# Design review: a minibinder against a bacterial carboxymuconolactone decarboxylase family protein

Target sequence: MVPLPEPYRRFQEEYAQVWRAYDALGSAAHGAGPLDERSRALVKLGIAIGAQHEGAVHSHVRKALDAGVSKDEIRHAALLAVTTLGFPAMMAALTWVEDMLK

Starting binder, 83 residues: DRYYRESKRILEALGVDFDKLVEKIYDIYLNEVKGKSPEEKFEYLKEYFIKNAEKLFGDNSEEILKYVLEFLDNMFLWDLMFQ

Backbone model:
Amino acid sequence: MVPLPEPYRRFQEEYAQVWRAYDALGSAAHGAGPLDERSRALVKLGIAIGAQHEGAVHSHVRKALDAGVSKDEIRHAALLAVTTLGFPAMMAALTWVEDMLK
Amino acid sequence: DRYYRESKRILEALGVDFDKLVEKIYDIYLNEVKGKSPEEKFEYLKEYFIKNAEKLFGDNSEEILKYVLEFLDNMFLWDLMFQ
């Protein structure tokens, strides 16, 4: 087993109840409805794009690829942000997406 | 989150083609560890680069490996944090 980075592992040990509650919430949300793995991955990517979190976008691109979403579909998810987030925010998201797709 | 840009800057200064490195990481991630947990995927990736560092990076492989492993650790951390 590969150890987690030290600050993250320490949080899980020192604040185990908070971590367990967070992990359980994530699992419950993940399984709460009928979306299949592919659709769920695209929705989560869209949420990360909307939140404008570079690391979240990178992570959800990886998870979308793992779920079988194509590179062009992932690019399309970023483009769809333009009419809600505006052009500069959409370009930022597209840049972060392209970091992972080259 | 600066880890991607910092890792790119450092590794390129050490002579690494960062785009090729990312391509290799994703090739392994998608094709050689399919179906495994995120922890198992990143463990396999780290072991791959530890075993192959001299072949991949040559004379400066020890220093380059340090930053490659840090990059992989950050990727894993973000995958855990953004469920």

The site was mostly helical. It centred on target residues His53 to Asp66, which included the basic pair Arg62 and Lys63. The target's N-terminal segment through Tyr8, its helix carrying Trp19, Tyr22 and Asp23, and its C-terminal Asp99, Met100 and Lys102 also took part.

All structures and binding outcomes here were computed, and none was measured. Each step mutated the reference, meaning the best binder up to that point, and was compared with it.

## Helices 2 and 3 of the binder

Step 1, E39D, left predicted affinity about the same and was not kept. Neither glutamate nor the shorter aspartate held a steady contact with the target from this helix 3 position.

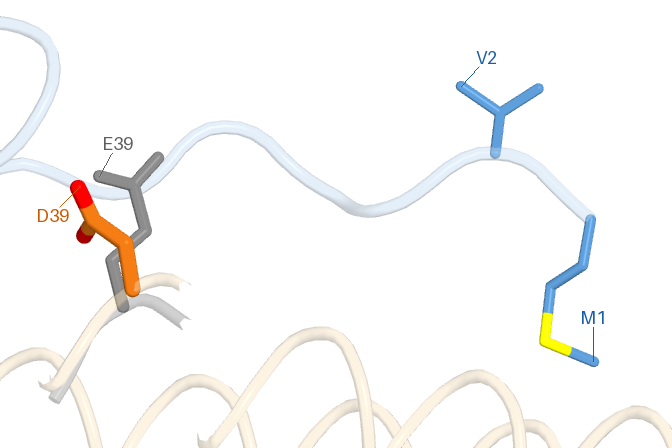
E39D, with the old side chain in gray, the new one in orange, and target Met1 and Val2 in blue. Throughout, dashed lines are the polar contacts of just the one model drawn; the text goes by what most predictions agree on, which may be fewer bonds.

In step 2, Y26M raised predicted affinity sharply and gave a new reference. Tyrosine had rested against target Arg62, Leu65 and Met100, whereas methionine touched only Arg62. Meanwhile, binder Tyr3 gained packing and a hydrogen bond with target His58, and binder Arg5 formed a salt bridge to target Asp99, although some packing was lost elsewhere. The slimmer, flexible side chain may have let helix 1 settle more favorably.

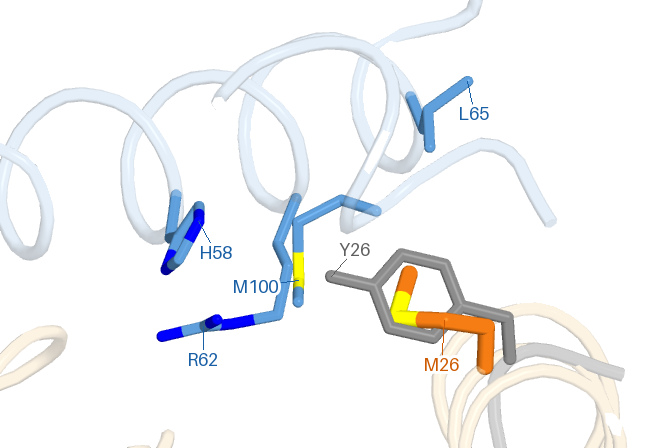
Y26M beside target His58, Arg62, Leu65 and Met100.

## Around target Arg62 and Asp66

Step 3 combined F76V with D79W, ranked far lower and was dropped. Binder Phe76 had touched target Leu4, while binder Asp79 had a hydrogen bond to target Ser59, a salt bridge to Arg62 and a backbone hydrogen bond to Lys63. The variant could not be placed reliably on the target, so its contacts were unknown. Replacing a small acid with a bulky ring at this basic patch was a plausible cause, but the two mutations were not separated.

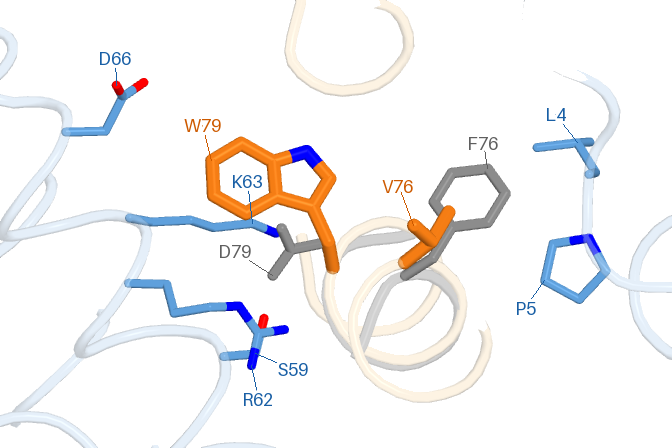
F76V and D79W with target Leu4, Pro5, Ser59, Arg62, Lys63 and Asp66.

K34Y and F42Y, in step 4, underperformed in silico and were set aside. Binder Tyr34 kept the lysine's hydrogen bond to the backbone of target Asp66 but traded its salt bridge for packing. Binder Tyr42 hydrogen-bonded to target Arg62, which phenylalanine had only grazed. The lost charge pair may have outweighed that gain.

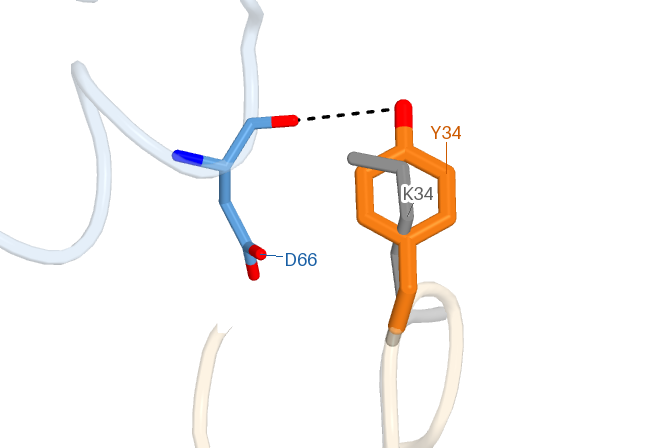
K34Y next to target Asp66.

## The target's C-terminal end

With D19L and K34Q in step 5, computed binding went down, and the reference stood. Binder Asp19 had formed a salt bridge with target Lys102, as had binder Lys34 with target Asp66. Neither neutral replacement made a lasting contact, and binder Val22 also lost touch with Lys102. Either missing charge pair could have contributed.

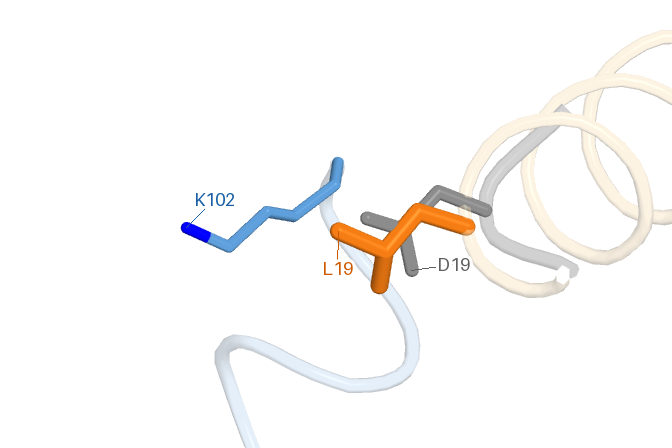
D19L next to target Lys102.

Step 6, Y4R, gave a much poorer predicted binder and was discarded. The tyrosine had lain against target His58, Asp99 and Met100 and hydrogen-bonded to the Asp99 backbone. Arginine reached only Asp99, forming a salt bridge, while binder Arg5 lost its own bridge to that residue and binder Tyr3 left target His58. A charge pair apparently could not substitute for a well-seated ring.

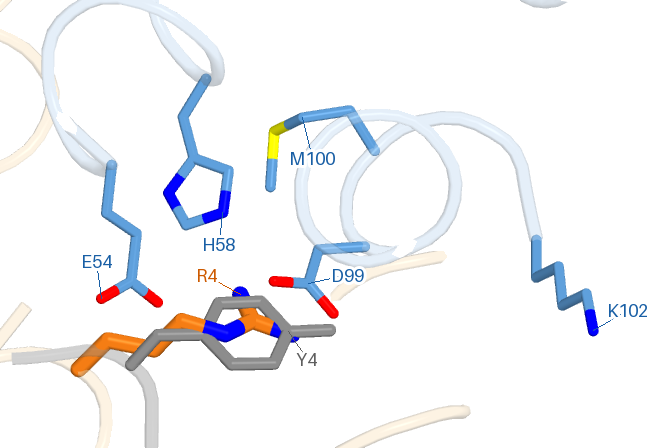
Y4R among target Glu54, His58, Asp99, Met100 and Lys102.

## The patch around target Gly55

In step 7, W78D with L80V outperformed the reference in silico, and both were carried forward. Binder Asp78 gave up tryptophan's contact with target His53 but retained the Gly55 contact and the backbone hydrogen bond to Ser59. Binder Val80, like leucine, touched target Leu4 and Trp19. An extra acid may have suited the basic surface around target Arg62, though no new salt bridge showed this and neither mutation was tested alone. The gain came despite the loss of binder Tyr3's contacts with target His58 and binder Lys34's salt bridge.

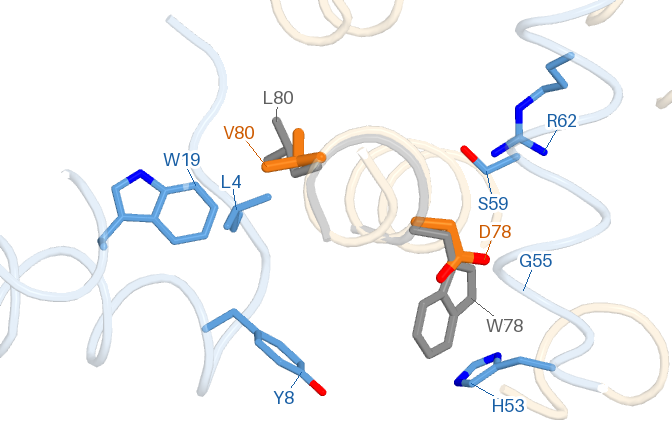
W78D and L80V with target Leu4, Tyr8, Trp19, His53, Gly55, Ser59 and Arg62.

F82Y, step 8, ranked about level and was not adopted. Tyrosine lost the contact with target His53 but still covered Gly55 and Ala56. The backbone hydrogen bonds to target His60 and Lys63 persisted, and the added hydroxyl found no steady partner.

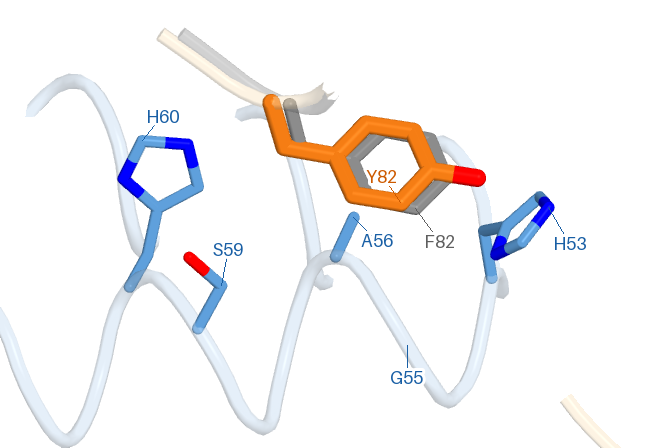
F82Y beside target His53, Gly55, Ala56, Ser59 and His60.

## Helix 2 against target Arg62

Step 9 introduced Y29K, and predicted affinity fell steeply, so tyrosine stayed. Its ring had packed against target Arg62 and Asp66, whereas lysine put a positive charge close to Arg62. Binder Lys34 and Gly35 also lost hydrogen bonds to Asp66. Repulsion together with lost packing probably loosened this region.

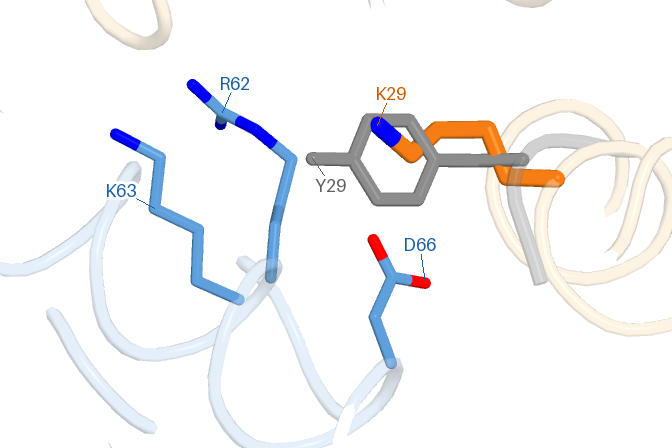
Y29K facing target Arg62, Lys63 and Asp66.

## The chain ends

Q83Y, in step 10, made no clear difference to computed binding and was not retained. Glutamine's hydrogen bond to target Asp23 gave way to packing against target Tyr22, Asp23, Gly26, Ser27 and His30, plus a hydrogen bond to the Ser27 backbone. The contacts did not explain why this broader footprint brought no benefit.

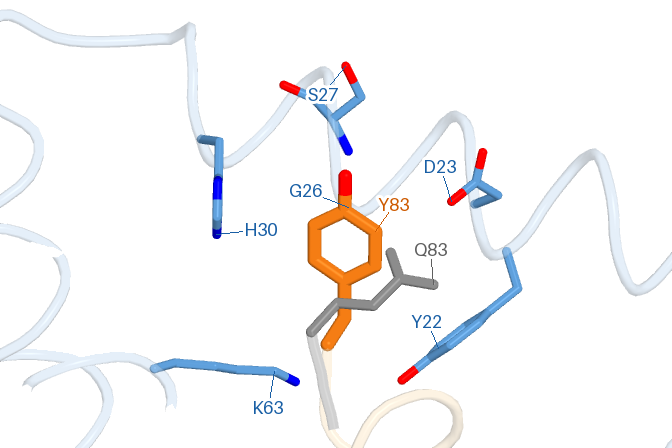
Q83Y with target Tyr22, Asp23, Gly26, Ser27, His30 and Lys63.

Step 11, D1T, ranked alongside the reference and did not replace it. Aspartate had hydrogen-bonded to target His53 and the Gly55 backbone, while threonine merely brushed target Glu54. Bonds made by an exposed chain end were perhaps worth little.

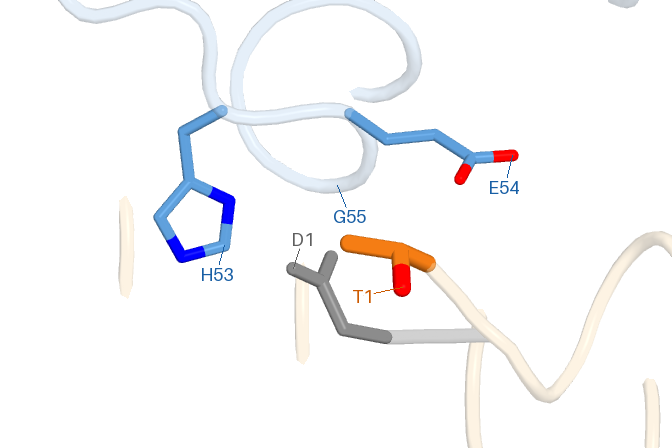
D1T near target His53, Glu54 and Gly55.

Step 12 paired R2G with E43I, and predicted affinity rose, making this the reference. Binder Arg2 had no stable contact, and glycine only grazed target Glu54. Binder Glu43 had touched target Val2, whereas isoleucine lay against Met1 and Leu4. Binder Glu39 now reached target Leu4 and hydrogen-bonded to Tyr8, and binder Lys34 regained its salt bridge. A better hydrophobic match to the target's N-terminus was a reasonable explanation, although R2G may have contributed.

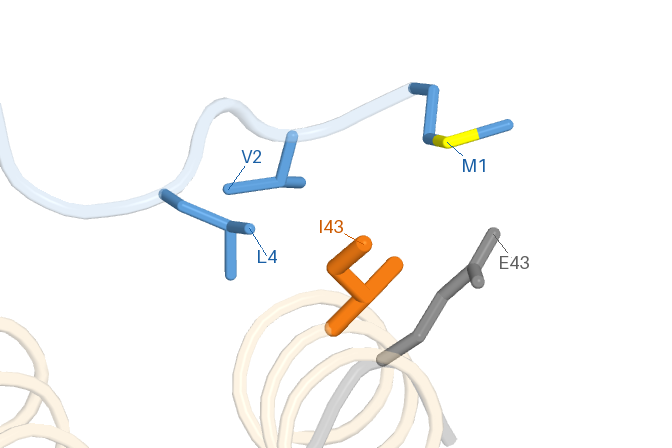
E43I against target Met1, Val2 and Leu4.

## Helices 2 to 4, from target Tyr8 to Asp66

E23S and M81F, in step 13, left computed binding essentially unchanged, and neither was kept. Binder Ser23 touched target Lys102 as glutamate had. Binder Phe81 preserved the backbone hydrogen bond to target Tyr22 and added packing against Trp19, without evident benefit to the pair.

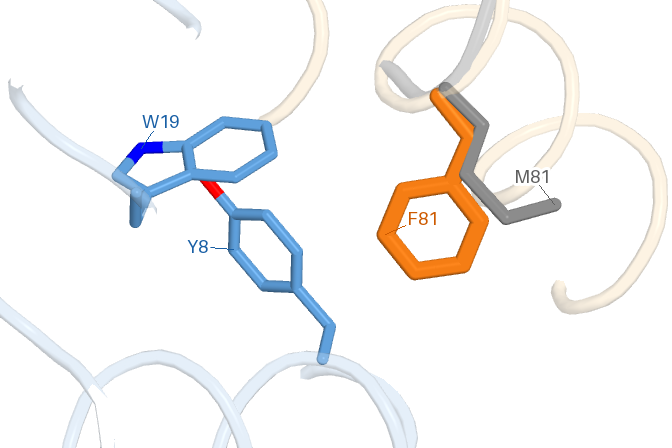
M81F beside target Tyr8 and Trp19.

Step 14, Y29L with D79N, produced a poorer predicted binder and was rejected. Binder Leu29 scarcely reached target Arg62 and Asp66, where tyrosine had packed. Binder Asn79 kept the hydrogen bonds to target Ser59 and Lys63 but lost the Arg62 salt bridge and the packing against Lys63. Both losses were credible causes, consistent with steps 3 and 9.

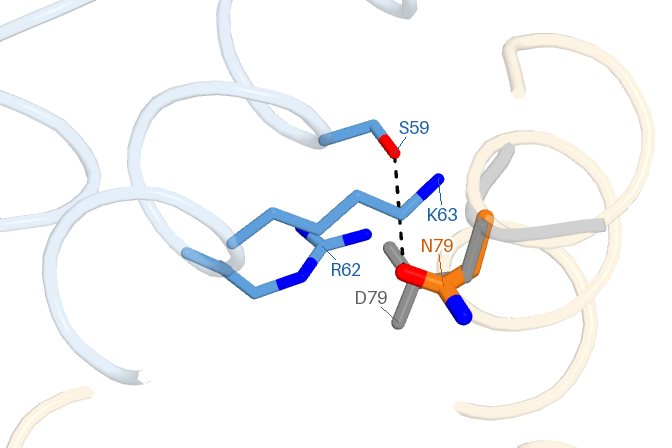
D79N with target Ser59, Arg62 and Lys63.

In step 15, E39D with K41F underperformed by a wide margin in silico and was dropped. Binder Asp39 still touched target Leu4 but no longer reached Tyr8. Binder Phe41 lost lysine's salt bridge to target Asp66, and binder Lys34 released Asp66 too. E39D had been neutral in step 1, but Glu39 had no steady contacts then, so the fall could not be assigned to K41F alone.

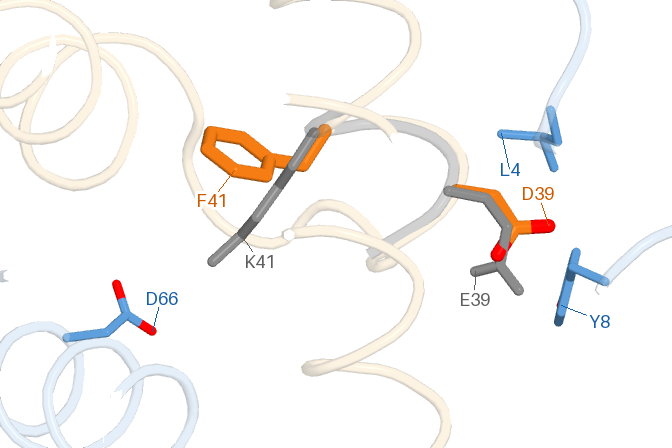
E39D and K41F with target Leu4, Tyr8 and Asp66.

V80H, step 16, ranked lower, and valine remained. In this reference valine touched target Tyr8. Histidine reached Trp19 as well, but binder Lys34 lost its salt bridge to target Asp66. Partly burying a polar ring among these aromatics may have cost more than the added contact returned.

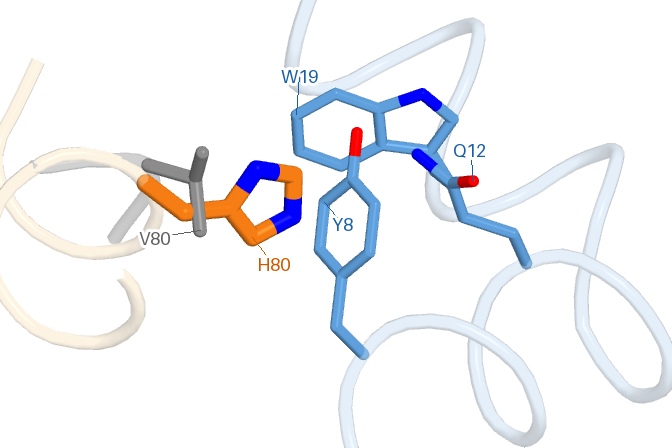
V80H near target Tyr8, Gln12 and Trp19.

With S7A and V80I in step 17, predicted affinity held about steady, and the reference was unchanged. Binder position 7 had no persistent contact as either residue. Isoleucine added target Trp19 to valine's Tyr8 contact, just as histidine had, which suggested that the penalty in step 16 came from polarity or shape.

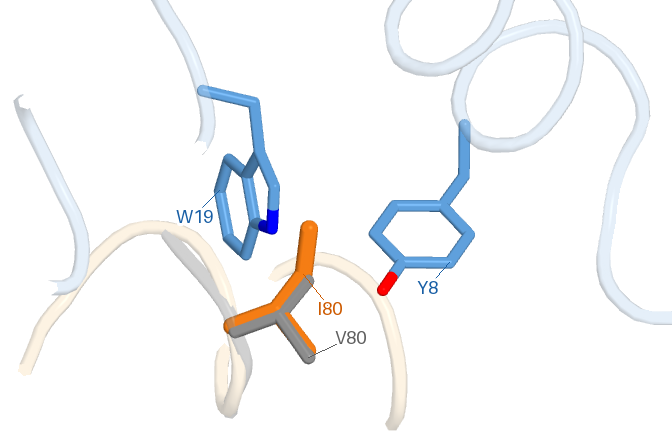
V80I beside target Tyr8 and Trp19.

## The whole interface

The best design was the reference from step 12. It carried R2G, Y26M, E43I, W78D and L80V, ranked far higher than the start, and had a confidently predicted interface.

Final sequence: DGYYRESKRILEALGVDFDKLVEKIMDIYLNEVKGKSPEEKFIYLKEYFIKNAEKLFGDNSEEILKYVLEFLDNMFLDDVMFQ

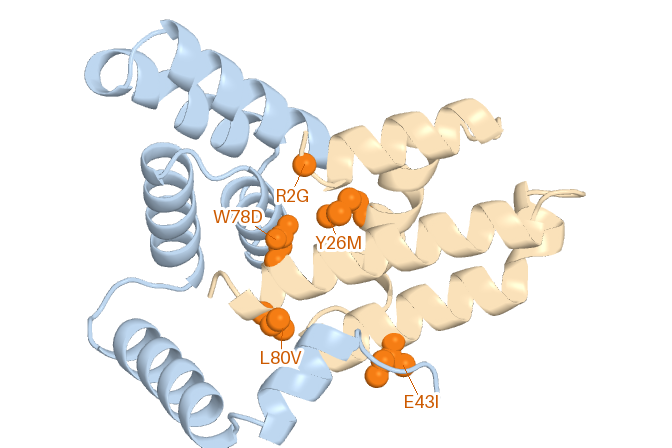
The final complex, with the target in pale blue, the binder in pale orange, and side chains that differ from the start as orange spheres.

The clearest predictions, from single mutations, favored tyrosine at binder position 4 against target His58, Asp99 and Met100, tyrosine at 29 against target Arg62 and Asp66, and methionine over tyrosine at 26. Paired mutations gave less direct support for complementary charges: binder Asp79 for target Arg62, binder Asp19 for target Lys102, and binder Lys34 and Lys41 for target Asp66. They also favored binder Asp78 by target Gly55, a hydrophobic residue at 43 for target Met1 and Leu4, and a glutamate at 39 long enough to reach target Tyr8. Binder position 80 did best with valine or isoleucine.

The predictions argued against putting a positive charge beside target Arg62, replacing binder Tyr4 or Tyr29, neutralizing the salt bridges above, or placing a bulky ring at binder position 79 or histidine at 80. Extra aromatic contact at binder positions 81 and 83 was tolerated but brought no predicted gain.